Researcher: Which surface does the binder cover? The target is an SRPBCC family protein from Actinomycetes, possibly just one domain of it.

Target sequence: MEREWVVEESVAVGAAPEEIYRALRDPRRMRQWSPELFAVWVRGREVVEGTRFVGFNRLGWRVWFTNCEVTAAVPGQAFAFRVSSFGMPVALWGYRIEGTGEGTSRLAEYWEDLRRDHRGAGLVSLLGKVFTGVPAAERARVNRAGMRATLARIKASLESPRDGTRG

Starting minibinder, 75 residues: QDIVDALIAFLDYIVRRLGALSGDDGDDDGRRFFQELENVIEAYLERGDDDDDDDFAELMDRIERIILRYFLRKQ

Predicted starting complex, target first:
């Protein structure tokens, strides 16, 4: 049993749960932490459960996009979305926030591979390999490393002493 | 806008990728694929820089369906 279907990583963050949630609830800000995401379109102004968004990703000369739908947007607690490709489920991504006292929290990021019911799973896995270059069996390892990096960047952003930054 | 540039980058990649997979021997399926892709993109652009959020999501859904139909015909 070497293929992992669920990966979760966590980090301690010196910020209150609501502050962390404000950073996570806007998919447009994911560009700040993801090394691959370079453009995001979000339907509507407000991001709530059911909000659609599209992310464009780049790795080398490869470019692809992800169709996403927000599945949880719970202030101070959770932000999650489902990824679909070609009308078929691909993955569930999400964050959980738990306050640990004195303005500190534990932030977890999780990913679940939805390509295991086998109805369309083989096809969407093949298309993913063809277009992204990453076989389905390697996705968990790649994602664990990316999730650790993303969490570290979120932590650094929220713990930064830089006030008056542009923007 | 940045999202239009991203779409163009994706389309450029997809055209090169699918060309590499299928070859270019005058295949009617390939011609139909590129025509369908051009048609949905032109229709989207002719609505102008309409920021109607449903239109862009629907555009991407239509593009996926065109890609999937082409890929399945090549099985």
């Amino acid at each position: 049993m070497e293929r992992e279907w669920v990966v979760e990583e966590s980090v301690a963050v010196g910020a209150a749960p609501e502050e962390i949630y404000r950073a996570l609830r806007d998919p447009r800000r994911m560009r700040q932490w993801s090394p691959e995401l370079f453009a995001v379109w979000v339907r509507g102004r407000e991001v709530v459960e059911g909000t659609r968004f599209v992310g464009f990703n780049r790795l080398g000369w490869r470019v692809w996009f992800t169709n996403c739908e927000v599945t949880a947007a719970v202030p101070g607690q959770a932000f999650a979305f489902r990824v679909s490709s070609f009308g078929m489920p691909v993955a569930l991504w999400g964050y959980r926030i738990e306050g640990t006292g004195e303005g500190t929290s534990r932030l977890a990021e999780y990913w679940e591979d939805l390509r295991r019911d086998h109805r369309g799973a083989g096809l969407v896995s093949l298309l993913g390999k063809v277009f992204t270059g990453v076989p389905a069996a390697e996705r968990a390892r790649v994602n664990r490393a990316g999730m650790r990096a993303t969490l570290a960047r979120i932590k650094a952003s929220l713990e930064s002493p830089r006030d008056g930054t542009r923007g | 806008q940045d999202i239009v540039d991203a779409l163009i980058a994706f389309l450029d990649y997809i055209v090169r990728r699918l060309g590499a997979l299928s070859g270019d021997d005058g295949d009617d399926d390939g011609r139909r694929f590129f025509q369908e892709l051009e048609n949905v993109i032109e229709a989207y652009l002719e609505r102008g820089d309409d920021d109607d959020d449903d239109d862009f999501a629907e555009l991407m859904d239509r593009i996926e369906r065109i890609i999937l139909r082409y890929f399945l015909r090549k099985q």

Modeller: It covers a largely hydrophobic face of the target's strands, including Trp41, Val54, Phe56 and Phe65, and extends to Phe86 in a loop and Val130 and Phe131 in a helix. Arginines dot the edges. The binder lays its first and third helices across this surface. All structures and outcomes here are computed, not measured. Each mutant is built on and compared with the best design so far, the incumbent.

Researcher: Assume the binder's alanine 9 to arginine were introduced. Is binding predicted to drop?

Modeller: No, it's predicted to stay level. In the first helix, Ala9 only grazes the target's Val63. Arginine reaches the target's Phe38 but brings a positive charge near its Arg58, while the binder's Asp53 loses contacts. Gains and costs may cancel, and the starting design stays.

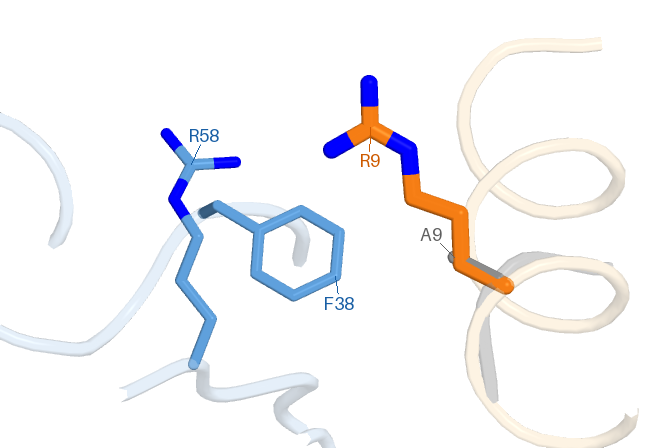
Alanine 9 to arginine beside the target's Phe38 and Arg58, with the old side chain gray, the new one orange and target residues blue. Here and below, any dashes link polar atoms that lie close in one sampled model; a bond that most other predictions lack is treated as absent in the text.

Researcher: What's the predicted effect of phenylalanine 56 to tyrosine with aspartate 61 to serine?

Modeller: Negative, and strongly so. In the third helix, the binder's Phe56 nestles against the target's Trp41, Val54 and its own Phe56, while Asp61 forms a salt bridge with the target's Arg52. The mutant has no reliable placement. Burying a hydroxyl or losing the bridge could each be responsible.

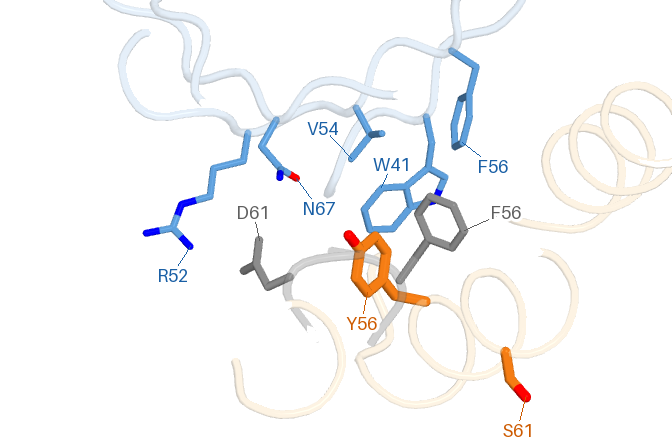
Phenylalanine 56 to tyrosine and aspartate 61 to serine, with the target's Trp41, Arg52, Val54 and Phe56.

Researcher: Is leucine 7 to lysine with leucine 72 to lysine likely to harm binding?

Modeller: Yes, likely very harmful. Leu7 only brushes the target's Phe56, and Leu72 its Leu123, yet the mutant's position on the target becomes uncertain. Such slight contacts don't explain that. The charges may disturb the binder's own hydrophobic packing.

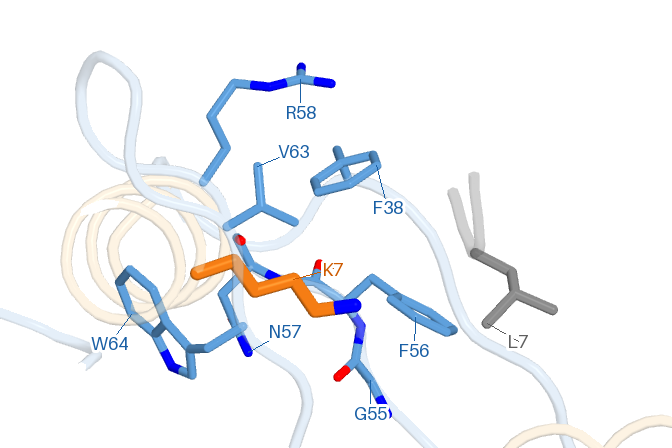
Leucine 7 to lysine, overlaid on the earlier pose near the target's Phe38, Phe56 and Val63.

Researcher: What happens to binding when the binder carries leucine 7 to phenylalanine and phenylalanine 56 to methionine?

Modeller: It probably deteriorates sharply. Both original residues lie by the target's Phe56, and no dependable complex emerges once they change. The replacements are hydrophobic too, so shape may matter: a ring could crowd position 7, or a flexible methionine could fit poorly against the target's Trp41 and Val54.

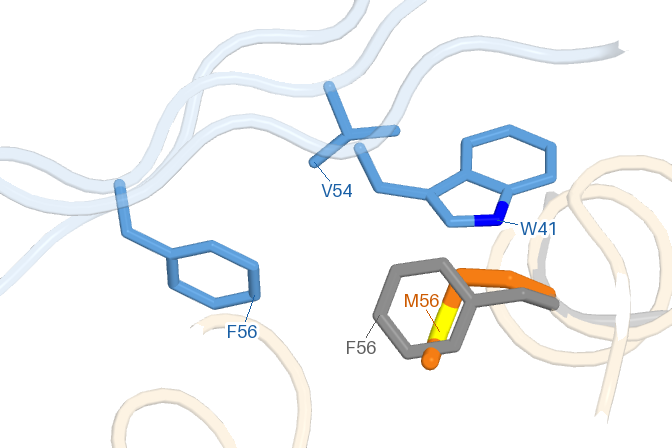
Phenylalanine 56 to methionine, overlaid on the earlier pose with the target's Trp41, Val54 and Phe56.

Researcher: Up, down or flat: how does arginine 16 to lysine with phenylalanine 56 to aspartate affect predicted binding?

Modeller: Down, by a lot, with no trustworthy pose. Arg16 has no consistent target contact and lysine keeps its charge. I suspect the aspartate, which swaps a ring for a charge facing a hydrophobic patch, though the pair doesn't isolate it.

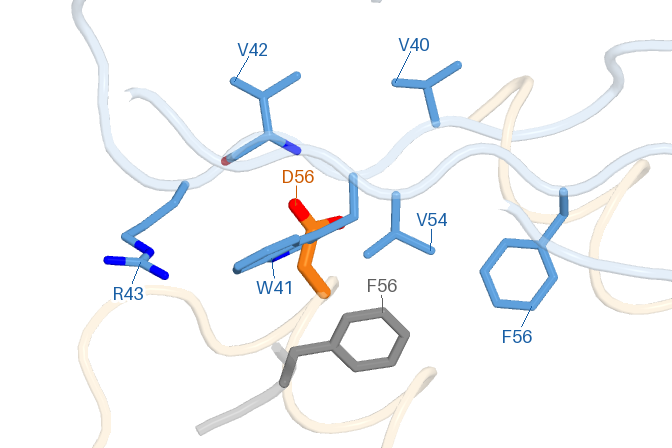
Phenylalanine 56 to aspartate, overlaid on the earlier pose near the target's Trp41, Val54 and Phe56.

Researcher: Does alanine 6 to methionine strengthen predicted binding?

Modeller: No, it's predicted to get much weaker. Ala6 sits against the target's Phe38 and Phe56, and with methionine the binder finds no convincing placement. The first helix probably lies too close there to admit a long side chain.

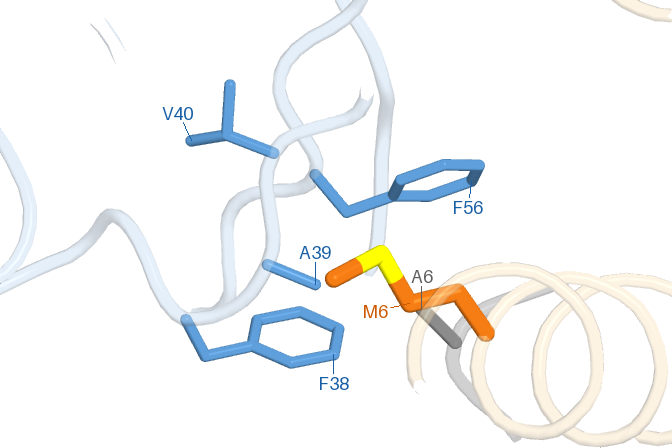
Alanine 6 to methionine, overlaid on the earlier pose by the target's Phe38, Ala39, Val40 and Phe56.

Researcher: Assume alanine 9 to glutamate and alanine 57 to phenylalanine were introduced. Is binding predicted to drop?

Modeller: No, it's predicted to rise, and this mutant becomes the incumbent. Glu9 pairs with the target's Arg58 and leans on Val63. Ala57 touches only the target's Trp41, whereas phenylalanine also spreads over Val42, Arg43, Arg52, Phe53 and Val54, apparently filling unused space. Nearby, the binder's Asp53 gains a hydrogen bond to Trp41, while some first-helix contacts are lost. Either substitution could contribute.

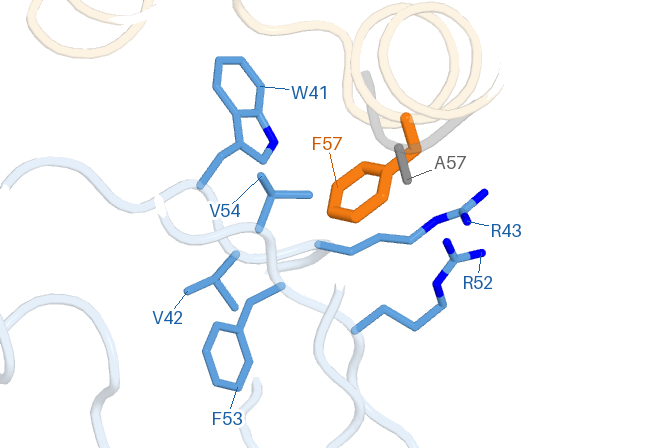
Alanine 57 to phenylalanine among the target's Trp41, Arg43, Arg52 and Val54.

Researcher: What's the predicted effect of glutamate 9 to histidine?

Modeller: Neutral. Histidine trades the salt bridge with the target's Arg58 for a hydrogen bond and still rests on Val63. A negative charge seems dispensable here. The incumbent keeps Glu9.

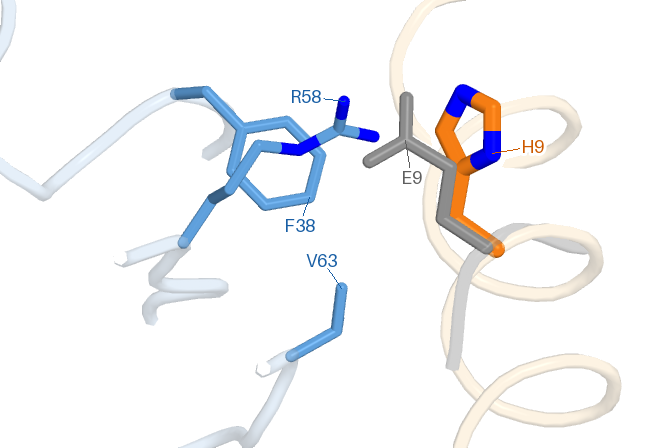
Glutamate 9 to histidine near the target's Phe38, Arg58 and Val63.

Researcher: Is tyrosine 13 to lysine with glutamate 64 to glutamine likely to harm binding?

Modeller: Yes, likely harmful. Tyr13 lies among the target's Trp61, Arg62, Val63 and Phe131, and hydrogen-bonds to the Phe131 backbone. Lysine retains only Trp61 and Val63. Gln64 preserves the glutamate's contacts, including hydrogen bonds to the target's Asn67 and Phe86 backbone, so the missing ring is the likelier cause.

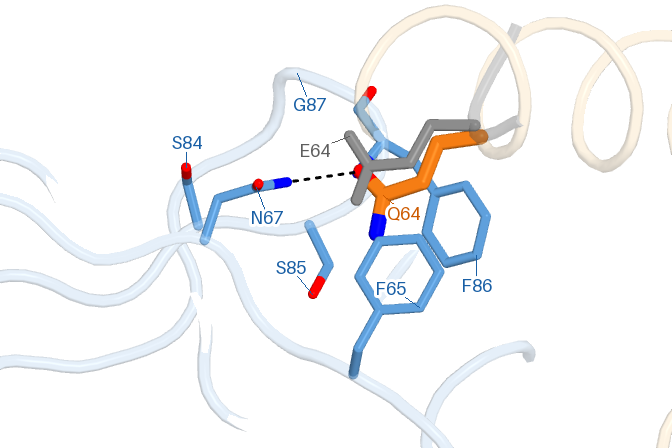
Glutamate 64 to glutamine with the target's Phe65, Asn67, Ser85 and Phe86.

Researcher: What happens to binding with arginine 17 to leucine and phenylalanine 57 to isoleucine?

Modeller: It probably stays level, so neither is kept. Arg17 hydrogen-bonds to the target's Val130 backbone but sits near the like-charged Arg62; leucine instead settles against Phe131. Ile57 reaches only the target's Trp41 and Arg52, and the binder loses both Asp53's bond to Trp41 and Asp61's salt bridge. A gain at one site could be masking a loss at the other.

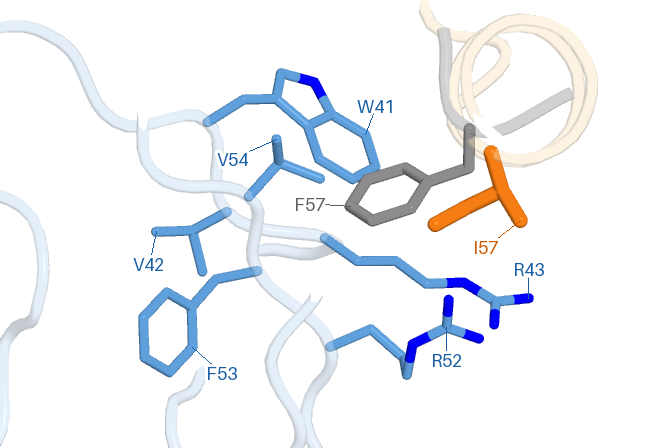
Phenylalanine 57 to isoleucine near the target's Trp41, Arg43, Arg52 and Val54.

Researcher: Up, down or flat: how does glycine 26 to glutamate with aspartate 50 to lysine affect predicted binding?

Modeller: Up, making this the incumbent. Both positions are in binder loops, and neither original residue holds a contact with the target. Glu26 makes none either, and Lys50 merely skims the target's Trp41. The contacts don't account for the gain.

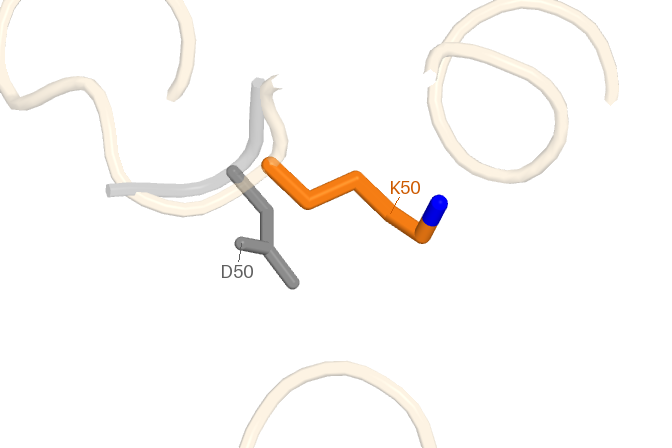
Aspartate 50 to lysine, with no target residue close enough to be drawn.

Researcher: Does arginine 17 to leucine, on its own, strengthen predicted binding?

Modeller: Yes, it's predicted to strengthen it, and Leu17 joins the incumbent. The hydrogen bond to the target's Val130 backbone goes, but so does the positive charge near Arg62, and leucine fits against Val130 and Phe131. Hydrophobic contact without repulsion seems the better trade. This also suggests that Ile57 offsets the benefit in the earlier pair.

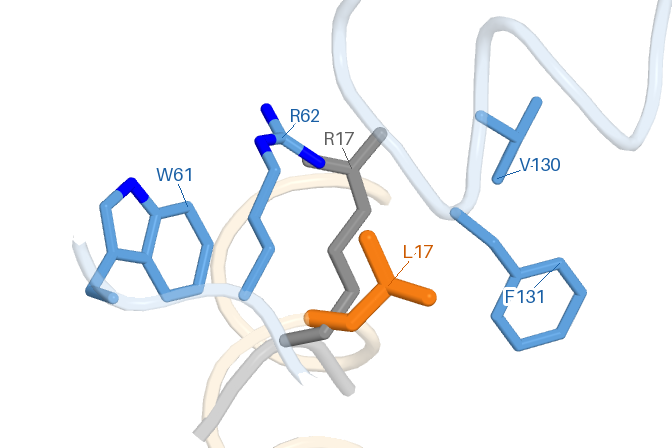
Arginine 17 to leucine with the target's Trp61, Arg62, Val130 and Phe131.

Researcher: Assume tyrosine 13 to asparagine and phenylalanine 57 to tyrosine were introduced. Is binding predicted to drop?

Modeller: Yes, it's predicted to drop. Asn13 gains a hydrogen bond to the target's Val63 backbone, but loses the tyrosine's hydrogen bonds and no longer reaches Phe131. Tyr57 picks up the target's Asn67 while giving up Arg43 and Phe53, and the binder's Asp53 lets go of Trp41. Either change could be costly.

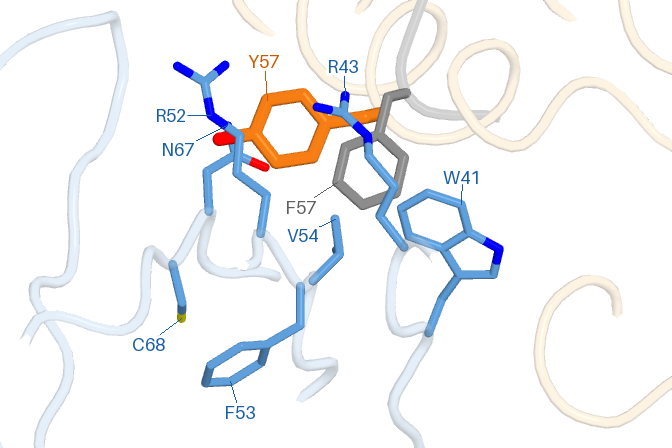
Phenylalanine 57 to tyrosine near the target's Trp41, Arg52, Val54 and Asn67.

Researcher: What's the predicted effect of tyrosine 13 to phenylalanine?

Modeller: Neutral, so Tyr13 stays. Phenylalanine forfeits the hydrogen bonds to the target's Arg62 and the backbone of Val130 and Phe131, yet still lies against Trp61, Arg62, Val63 and Phe131. The ring appears to matter more than the hydroxyl, consistent with the lysine and asparagine mutants.

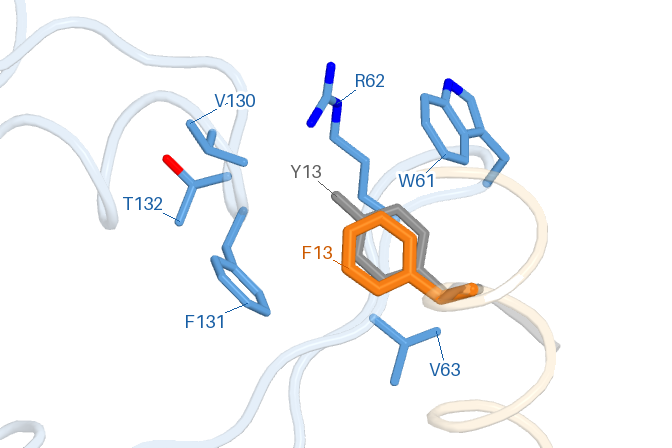
Tyrosine 13 to phenylalanine among the target's Trp61, Arg62, Val63, Val130 and Phe131.

Researcher: Is isoleucine 63 to glutamine likely to harm binding?

Modeller: Yes, likely very harmful. Both side chains touch the target's Phe65 from the third helix, but glutamine brings a polar amide to a hydrophobic spot. Further off, the binder's Asp53 loses its hydrogen bonds to the target's Trp41 and Gly44 backbone, hinting that the helix sits differently.

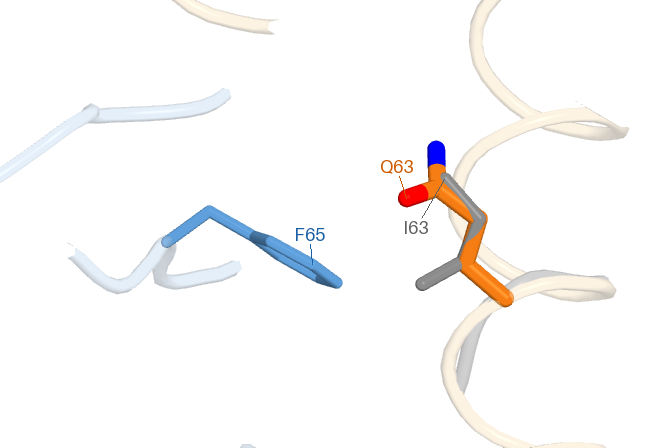
Isoleucine 63 to glutamine beside the target's Phe65.

Researcher: What happens to binding with isoleucine 63 to tryptophan and isoleucine 67 to valine?

Modeller: It probably deteriorates badly. Trp63 still meets the target's Phe65, and Val67 still meets Phe86 and Phe131. However, the binder's Met60 loses the target's Phe56, its Phe71 loses Phe131, and its Tyr13 loses the bond to Val130. Bulky tryptophan or shorter valine may upset the fit. Alongside the glutamine result, this suggests position 63 needs both compactness and hydrophobicity.

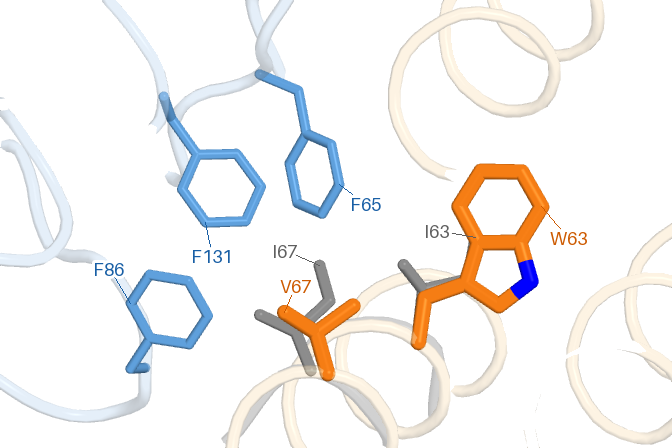
Isoleucine 63 to tryptophan and isoleucine 67 to valine, with the target's Phe65, Phe86 and Phe131.

Researcher: Up, down or flat: how does glutamate 9 to alanine with glycine 48 to aspartate affect predicted binding?

Modeller: Flat, and the incumbent stands. Ala9 touches the target's Val63 but gives up Phe38 and the Arg58 salt bridge. Loop position 48 has no lasting target contact either way. The bridge again looks optional, which points to Phe57 as the likelier source of the earlier joint gain.

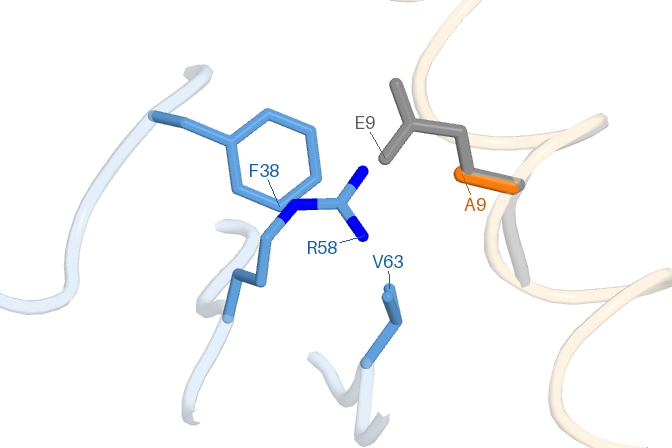
Glutamate 9 to alanine near the target's Phe38, Arg58 and Val63.

Researcher: Does aspartate 2 to methionine strengthen predicted binding?

Modeller: No, it's predicted to stay about the same, and Asp2 remains. Its salt bridge with the target's Arg31 gives way to methionine resting against Arg31 and Ala39. At this end of the helix, either kind of contact seems acceptable.

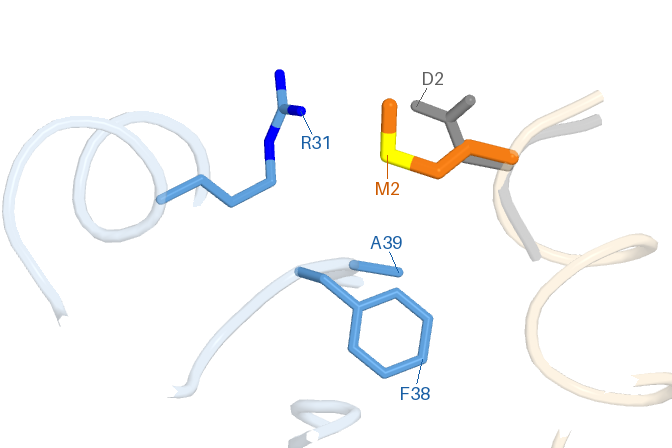
Aspartate 2 to methionine by the target's Arg31, Phe38 and Ala39.

Researcher: Which design comes out best overall?

Modeller: The one carrying alanine 9 to glutamate, arginine 17 to leucine, glycine 26 to glutamate, aspartate 50 to lysine and alanine 57 to phenylalanine. It's predicted to bind far better than the start, with a confidently modelled interface.

Its sequence: QDIVDALIEFLDYIVRLLGALSGDDEDDDGRRFFQELENVIEAYLERGDKDDDDDFFELMDRIERIILRYFLRKQ

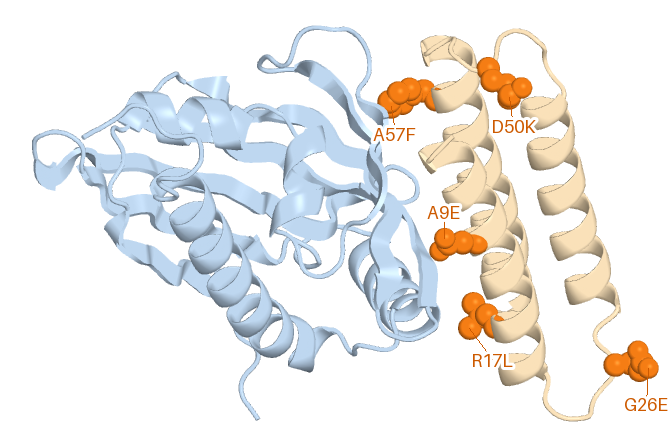
The final complex, with the target pale blue, the binder pale orange and the side chains that differ from the start as orange spheres.

Researcher: So what does this target want from a binder?

Modeller: The predictions favor closely fitted hydrophobic side chains. On the binder's third helix, that means phenylalanines at 56 and 57 over the target's Trp41 and Val54, with Met60 and Ile63 against its Phe65. On the first, it means a small residue at 6, an aromatic ring at 13, and leucine at 17 against the target's Val130 and Phe131. The binder's Phe10, Ile67 and Phe71 extend this contact, though none is tested alone.

Around that core, the binder's Asp54 and Asp61 pair with the target's Arg43 and Arg52, and its Glu64 hydrogen-bonds to Asn67. Salt bridges from positions 2 and 9 appear optional.

The predictions argue against bulk at 6, a polar or oversized residue at 63, and arginine at 17 beside the target's Arg62. They also discourage losing the ring at 13 or replacing Leu7 or the binder's Phe56, although that evidence comes from paired substitutions.